A binder for this site on the tail assembly chaperone from Chloroflexota had to meet two kinds of chemistry at once. The target's helices presented leucine, isoleucine and valine side chains, which favor shelter from water, close beside amides and charged groups, which need either water or a polar partner. The problem was to cover the former without stranding the latter.

The target sequence was: MPKAPIELTLYDDADEPIIKLSRVTVPWGILKKAVRLSKTLTQKPEDISDEQIDELTDLVVMIFGEEKVTRDDLEKRADVNDMINVIQSIVSRGRGLVPNAPPAAGK

The starting design, an 85-residue minibinder, was: MTAREYFKIALTASILYEMAQFKIIDLFERAGGEGSEEEMREALEKLRRIYEKIYNRLLREWRRARREERRRERRERRRRREEED

The predicted pose of the binder on its target:
Amino acid sequence: MPKAPIELTLYDDADEPIIKLSRVTVPWGILKKAVRLSKTLTQKPEDISDEQIDELTDLVVMIFGEEKVTRDDLEKRADVNDMINVIQSIVSRGRGLVPNAPPAAGK
Amino acid sequence: MTAREYFKIALTASILYEMAQFKIIDLFERAGGEGSEEEMREALEKLRRIYEKIYNRLLREWRRARREERRRERRERRRRREEED
Repeated sequence: MPKAPIELTLYDDADEPIIKLSRVTVPWGILKKAVRLSKTLTQKPEDISDEQIDELTDLVVMIFGEEKVTRDDLEKRADVNDMINVIQSIVSRGRGLVPNAPPAAGK
Repeated sequence: MTAREYFKIALTASILYEMAQFKIIDLFERAGGEGSEEEMREALEKLRRIYEKIYNRLLREWRRARREERRRERRERRRRREEED
């Protein structure tokens, strides 16, 4: 079954969409970082640090490519719901790509 | 509270919701028995409703905080230009 693409829209100051970013395949190196970040986030989800937020933002830049989006673009032009959905998509793919990672279901 | 802080809380809520979903599923699968699937679906629906209220409030607060941050940044840029003149 094909995976749903990871999508993000950037908006201008008038909340009009400027650009839509999409990516279906994620290189293994990026997925390894996603797995690590997913693990650290689930250890203390109520105590997310500024450092972890910066790491997640950098990961989103890496997924779409530095030539297409910058950290500043994300901080200024991305909607919070889009960012959380992208992060959840990354975490979900990371959990599915670690064969012995405990999915909550049936383990 | 800043936009960044609301983002952290919204992300925390999202992660906790996913974890709670999986734990509910795991507990009902272990318990088994006839009818347990319906009880599981009811529990998951209740969790979803609670989460949606919290999450949507956090999104509204983030957007409010971000708008205030943008207004403050514009005021500061204007002040600096006036001081240079």

Every structure here was a computer model, and every effect on binding was a prediction drawn from such models rather than a measurement.

In the starting complex, the binder's first helix laid Phe7, Leu11 and Ile15 along a nonpolar stretch that included the target's Leu41, Ile48, Ile53, Ile84 and Ile87. The binder's Arg4 and Lys8 formed salt bridges with the target's Asp50, while its second helix lay against target residues Asp79, Val80 and Asn81. Each candidate was made by editing the incumbent, the best design up to that point, and was compared with it.

## Candidate 1: positions 11 and 70

Editing the binder's Leu11 to Ala and Arg70 to Leu sharply decreased predicted affinity. Leu11, in the first helix, had rested against the target's Ile48 and Ile87, whereas Arg70, in the second, had only grazed the target's Asp15 and Lys76. The candidate yielded no reliable binding pose, so its new contacts could not be read. Alanine may have left a cavity among the isoleucines, but the simultaneous loss of a positive charge could also have mattered. The starting design remained the incumbent.

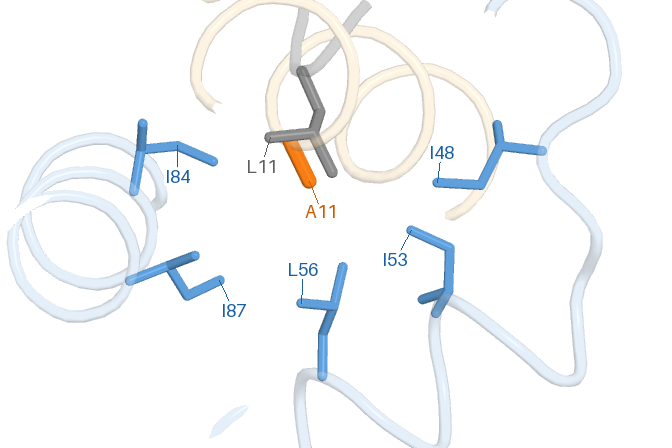
Leu11 to Ala is shown with target residues Ile48, Ile53, Leu56, Ile84 and Ile87, with the old side chain in gray, the new one in orange and the target's residues in blue. Here and below, any dashes link polar atoms that lie close in one sampled model; the description keeps to bonds found in a majority of the models.

## Candidate 2: positions 16 and 55

With Leu16 to Ala and Tyr55 to Phe, predicted affinity fell steeply. The binder's Leu16 had packed against the target's Pro45, and its Tyr55 had hydrogen-bonded to the target's Asn81 while leaning on Ile84. Alanine offers less nonpolar surface than leucine, and phenylalanine keeps tyrosine's ring but lacks its hydroxyl. Either loss could have been responsible, and no convincing pose emerged to distinguish them. Both edits were discarded.

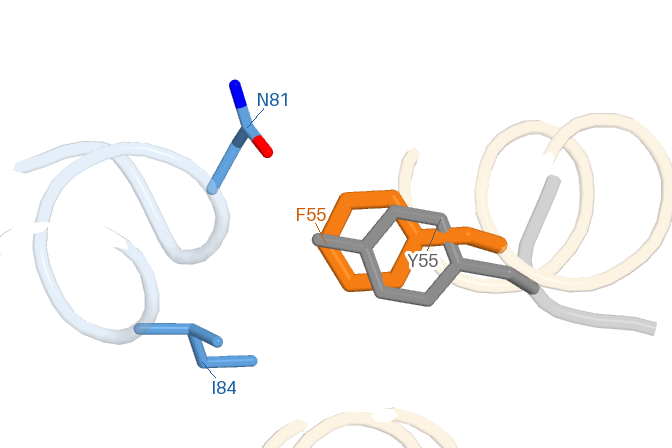
Tyr55 to Phe is shown beside the target's Asn81 and Ile84.

## Candidate 3: positions 12 and 18

Thr12 to Ser and Glu18 to Asp, both in the binder's first helix, together increased predicted affinity. Thr12 had hydrogen-bonded to the backbone of the target's Pro45 and packed against Pro45 and Glu46. Serine kept the hydrogen bond but lay against the target's Ile48 instead. Glu18 had scarcely reached the target's Val91, whereas the shorter Asp18 formed a hydrogen bond with the target's Gln88.

Elsewhere, the binder's Phe7, Leu11 and Met19 gained contact with the target's Ile87, Ile84 and Pro45, respectively, although its Leu59 drew away from Val80. The smaller side chains may have let the helix settle more closely, but neither edit could be credited alone. Both were carried forward in the new incumbent.

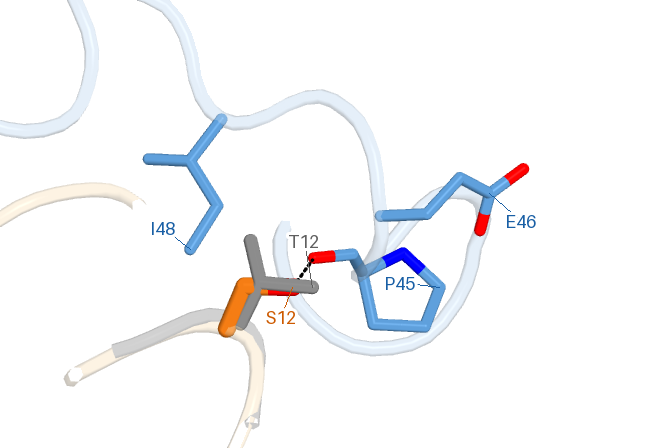
Thr12 to Ser is shown with the target's Pro45, Glu46 and Ile48.

## Candidate 4: position 66

Arg66 to Glu caused a large decrease in predicted affinity. From the binder's second helix, the arginine had lain along the target's Lys76 and hydrogen-bonded to its backbone. Glutamate barely reached that lysine, and the binder's Leu11 also lost contact with the target's Ile84. A carboxylate cannot donate a hydrogen bond to a backbone carbonyl, and this one probably faced repulsion from the target's nearby Glu75 and Asp79. Arg66 was retained.

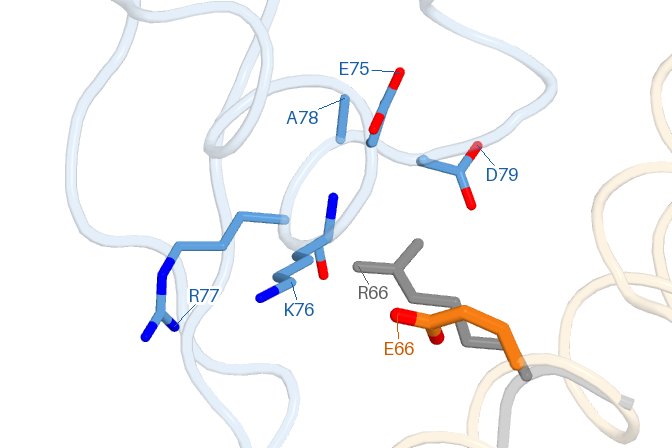
Arg66 to Glu is shown with the target segment from Glu75 to Asp79.

## Candidate 5: positions 66 and 70

The pairing of Arg66 to Tyr with Arg70 to His lowered predicted affinity greatly. Tyrosine preserved the hydrogen bond to the backbone of the target's Lys76, though not the packing against it. In the incumbent, the binder's Arg70 had touched the target's Asp13 and formed a salt bridge with Asp15, but histidine found no lasting partner. Renewed contact between the binder's Leu59 and the target's Val80 did not compensate.

Like the glutamate before it, this pair made the helix less positive beside an acidic surface, suggesting that charge mattered beyond the hydrogen bond. The cost could not be divided between the edits, and neither was kept.

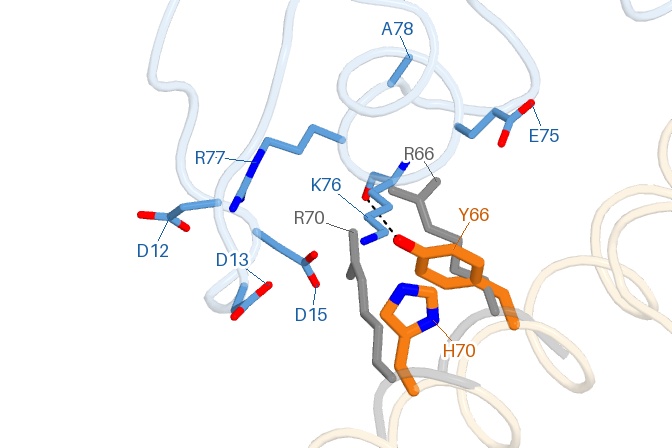
Arg66 to Tyr and Arg70 to His are shown with target residues including Asp13, Asp15 and Lys76.

## Candidate 6: positions 14 and 63

Predicted affinity dropped heavily when the binder's Ser14 was edited to Gly and its Arg63 to Leu. Ser14 had hydrogen-bonded to the target's Gln88 through both side chain and backbone, and Arg63 had formed a salt bridge with the target's Asp79. Glycine has no hydroxyl and tends to loosen helices, while leucine cannot pair with a carboxylate. With no dependable pose to inspect, any of these effects remained plausible. The incumbent stood.

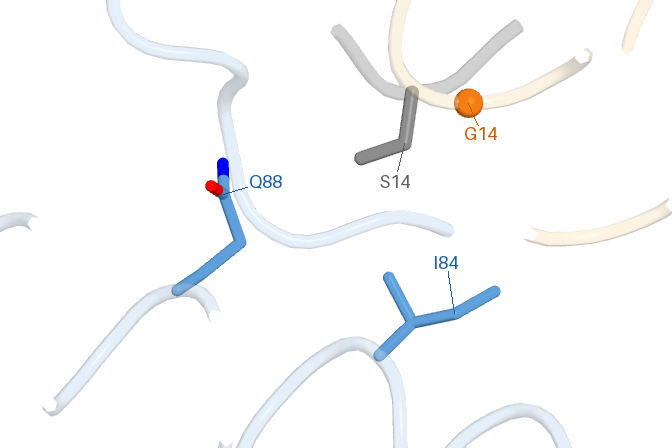
Ser14 to Gly is shown near the target's Ile84 and Gln88.

## Candidate 7: position 22

Phe22 to Tyr left predicted affinity essentially unchanged. The phenylalanine, in the binder's first helix, had packed on Pro102 in a target loop, whereas tyrosine only brushed the target's Arg95 and Leu97. The proline contact therefore seemed to contribute little, and the added hydroxyl found no hydrogen-bonding partner on the target. The edit was not adopted.

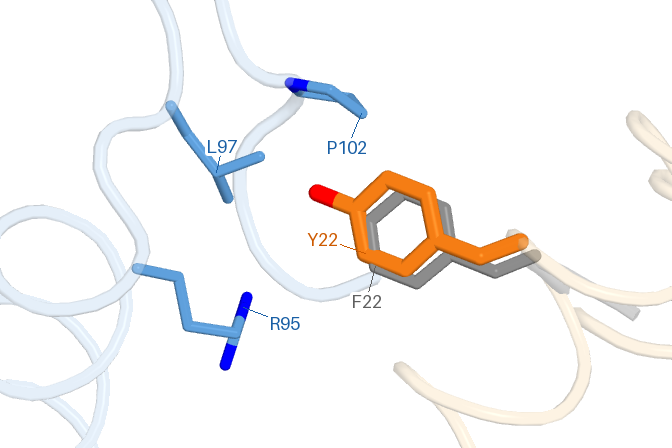
Phe22 to Tyr is shown with the target's Arg95, Leu97 and Pro102.

## Candidate 8: position 15

The binder's Ile15 to Leu edit decreased predicted affinity. Isoleucine had packed against the target's Leu41 and Pro45, while leucine kept Leu41 but exchanged Pro45 for Val91. The binder's Ser12 also lost the target's Ile48, although its Leu59 regained Val80. Because these side chains are isomers, shape was the likely cause: branching next to the backbone seemed to suit the surface beside the proline. Ile15 stayed.

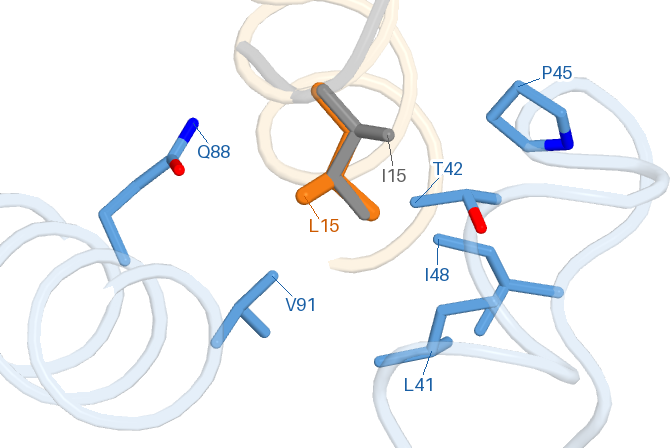
Ile15 to Leu is shown with target residues including Leu41, Pro45 and Val91.

## Candidate 9: position 19

Met19 to Gln reduced predicted affinity. The binder's methionine had covered the target's Thr42 and Pro45. Glutamine turned instead to the target's Gln43, packing against it and forming a hydrogen bond, while the binder's Ser12 lost touch with the target's Ile48. An exposed hydrogen bond competes with water, so it probably repaid little of the lost nonpolar contact. The incumbent kept its methionine.

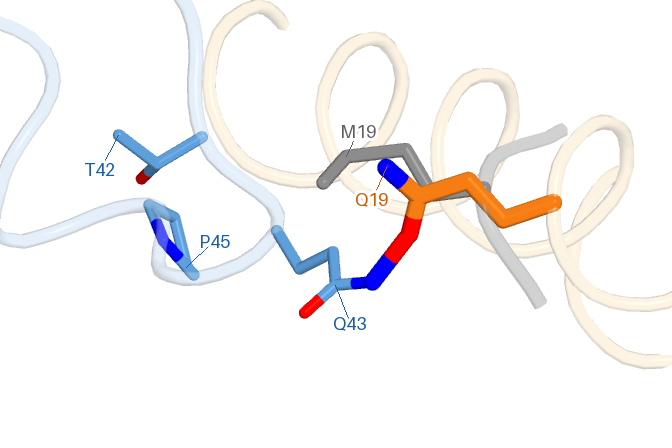
Met19 to Gln is shown with the target's Thr42, Gln43 and Pro45.

## Candidate 10: positions 55 and 77

A decrease in predicted affinity followed Tyr55 to Lys and Arg77 to Tyr, both in the binder's second helix. Lys55 still touched the target's Asn81, with a hydrogen bond involving backbone, but gave up the tyrosine's packing on Ile84. Arg77 had only skimmed the target's Asp13, and Tyr77 made no persistent contact.

The pose also shifted. The binder's Lys8, Ile9 and Leu11 gained contacts with the target's Ile48, Pro45 and Leu41, respectively. However, its Phe7 and Leu11 lost the target's Ile87 and Ile84, and its Ser12 lost the bond to the Pro45 backbone. The missing ring was a plausible cause, though this pair could not establish that. Neither edit was carried forward.

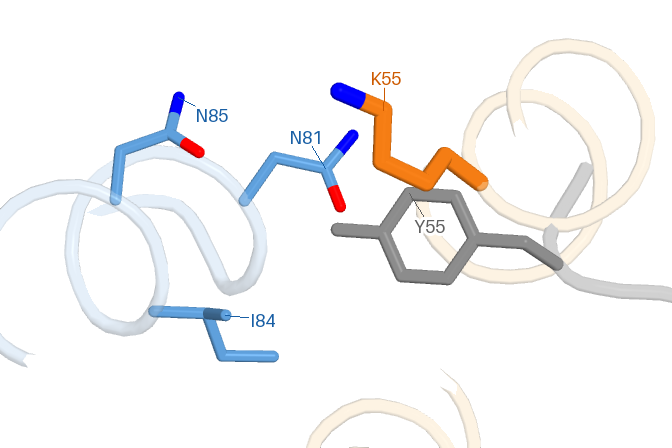
Tyr55 to Lys is shown with the target's Asn81, Ile84 and Asn85.

## Candidate 11: position 59

Leu59 to Val increased predicted affinity. In the incumbent, this leucine in the binder's second helix had packed against the target's Asn81, while valine reached both Asn81 and Val80. The compact, branched side chain may have fitted more snugly between the two proteins. Touching Val80 was unlikely to be the whole explanation, since leucine had done so in less favorable candidates. This design became the incumbent, carrying Val59 along with Ser12 and Asp18.

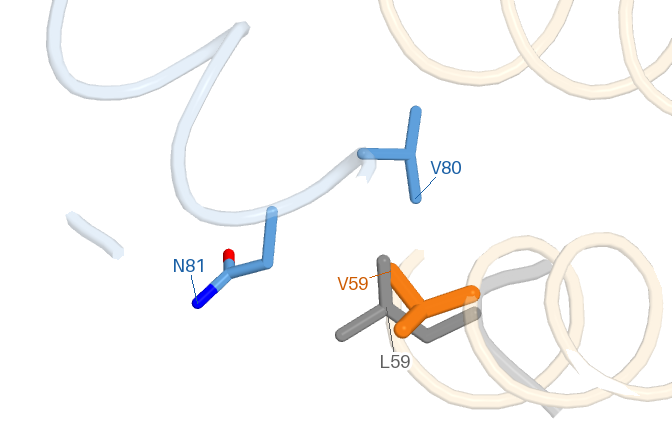
Leu59 to Val is shown against the target's Val80 and Asn81.

## Candidate 12: position 11

When Leu11 was edited to Phe, predicted affinity decreased. The binder's leucine had packed on the target's Ile48 and Ile84, and the ring reached these as well as Leu41, Leu56 and Ile87. The binder's Phe22 gained the target's Ala104, but its Arg4 lost Ile53. The broader contact did not itself explain the decrease; perhaps the rigid ring crowded the site. Together with the earlier alanine candidate, this was consistent with a preference for intermediate size. Leu11 was retained.

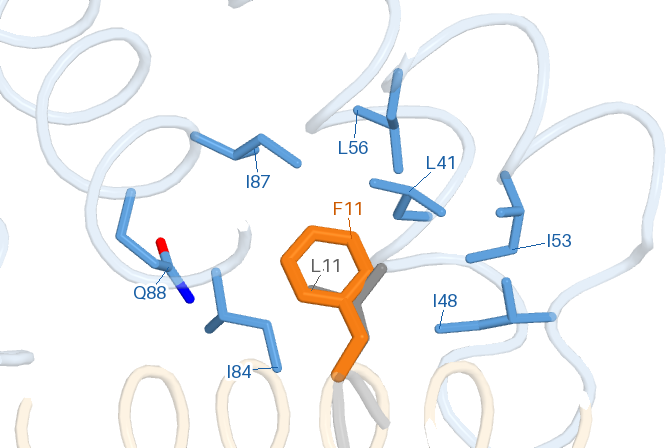
Leu11 to Phe is shown among target residues including Leu41, Ile48, Leu56, Ile84 and Ile87.

## Candidate 13: position 85

Asp85 to Asn, at the binder's C-terminus, made no appreciable difference to predicted affinity. Neither residue held a steady contact with the target. The binder's Asp18 picked up contacts with the target's Ala104 and Ala105, including a hydrogen bond to the latter's backbone, and its Met19 lost Thr42. These remote changes may simply have reflected variation between models. The incumbent was unchanged.

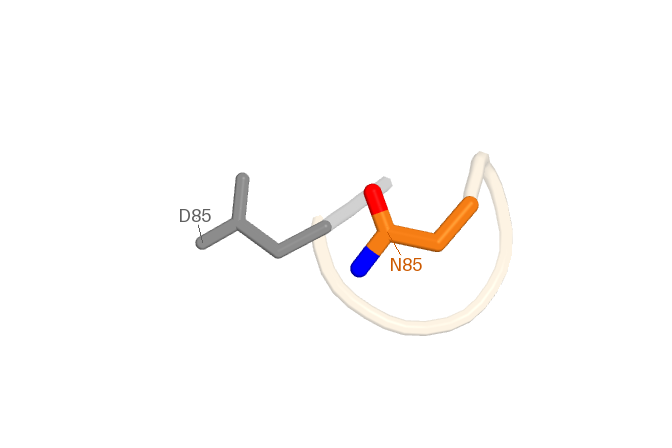
Asp85 to Asn is shown with the old binder laid onto the new pose and no target residue near enough to draw.

## Candidate 14: position 48

Predicted affinity held level after the binder's Arg48 was edited to Asp. This position in the second helix had no sustained contact with the target before or after, although the binder's Met19 again lost the target's Thr42. The contrast with position 66 suggested that a charge reversal mattered chiefly where it faced the target. The edit was set aside.

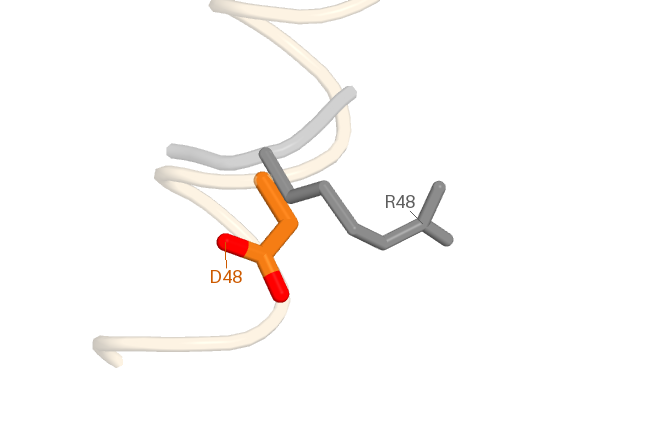
Arg48 to Asp is shown with no target residue close enough to appear.

## Candidate 15: position 8

Lys8 to Gln gave about the same predicted affinity as the incumbent. The binder's lysine had packed against the target's Asp50 and Ile53 and formed a salt bridge with Asp50. Glutamine kept the Ile53 contact and hydrogen-bonded to both Asp50 and the backbone of the target's Ile48. Neutral hydrogen bonds apparently could stand in for this ion pair. With no gain, Lys8 remained.

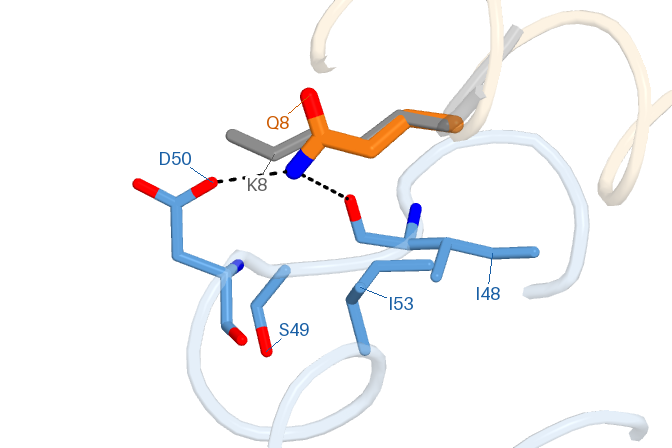
Lys8 to Gln is shown with the target's Ile48, Ser49, Asp50 and Ile53.

## Candidate 16: position 55

Tyr55 to Lys, made alone, decreased predicted affinity. The binder's tyrosine had hydrogen-bonded to the target's Asn81 and packed on Asn81 and Ile84, whereas lysine bonded to the target's Asn85 instead. In the first helix, Lys8 and Ala10 gained contacts with the target's Ile48 and Ile84, but Ser12 and Ile15 lost their hold on the target's Pro45, and Ser14 its bond to Gln88.

Lysine was thus unfavorable even without the edit at position 77. Tyrosine's combination of ring and hydroxyl may have helped align both helices, a reading that also fitted the phenylalanine candidate. Tyr55 was kept.

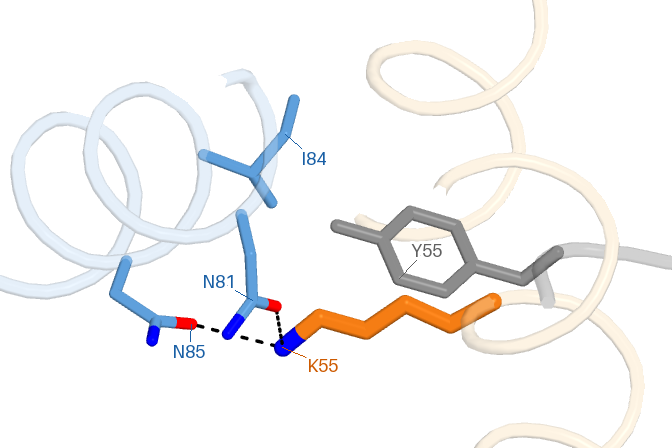
Tyr55 to Lys, as a single edit, is shown with the target's Asn81, Ile84 and Asn85.

## Candidate 17: position 14

Ser14 to Ala lowered predicted affinity. The binder's serine had hydrogen-bonded to the target's Gln88, against which alanine merely packed. The binder's Lys8, Ile9 and Leu11 gained contacts with the target's Ile48, Pro45 and Leu41, respectively, but Leu11 left the target's Ile48, and Ser12 and Ile15 lost their interactions with Pro45. Since alanine favors helices, the missing hydroxyl was the likelier cause, and glycine had lacked it too. The edit was rejected.

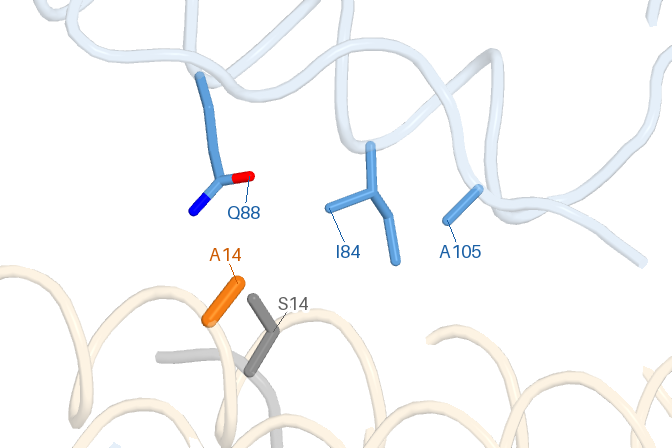
Ser14 to Ala is shown with the target's Ile84, Gln88 and Ala105.

## The resulting design

The best design overall was candidate 11, which combined Thr12 to Ser, Glu18 to Asp and Leu59 to Val. Its predicted affinity was far higher than that of the starting design, and its interface was modelled with confidence.

Its sequence was: MTAREYFKIALSASILYDMAQFKIIDLFERAGGEGSEEEMREALEKLRRIYEKIYNRLVREWRRARREERRRERRERRRRREEED

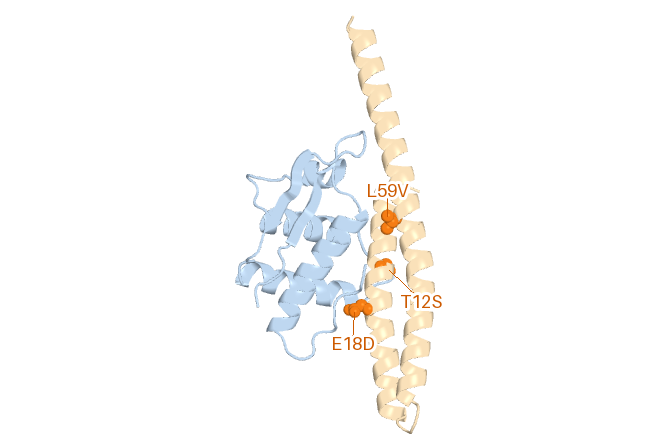
The whole final complex is shown with the target in pale blue, the binder in pale orange and the side chains that differ from the start as orange spheres.

## What the target asked of a binder

The predictions favored closely fitted nonpolar side chains on the first helix: Leu11 against the target's Ile48 and Ile84, Ile15 against Leu41 and Pro45, and Met19 against Thr42 and Pro45. The binder's Phe7 and Leu16 extended this surface, though neither was tested alone. Small polar residues were favored alongside them, with Ser14 bonding to the target's Gln88 and Ser12 to the Pro45 backbone. Ser12 was supported only jointly with Asp18, which formed a salt bridge with the target's Arg95 in the final model.

On the second helix, the predictions favored Tyr55 over the target's Asn81 and Ile84, compact Val59 against Val80 and Asn81, and positive charge toward the acidic surface. The binder's Arg63, Arg67, Arg70 and Arg74 paired with aspartates among the target's Asp13, Asp15 and Asp79, while its Arg4 engaged Asp50 and Asp54 from the first helix. The edits tried at binder positions 8, 22, 48 and 85 made little difference.

The predictions argued against an aromatic ring at binder position 11, altered branching at 15, a polar amide at 19, loss of the hydroxyl at 14, lysine at 55 and, most strongly among single edits, negative charge at 66. They rewarded fit and well-placed polar groups more than added bulk.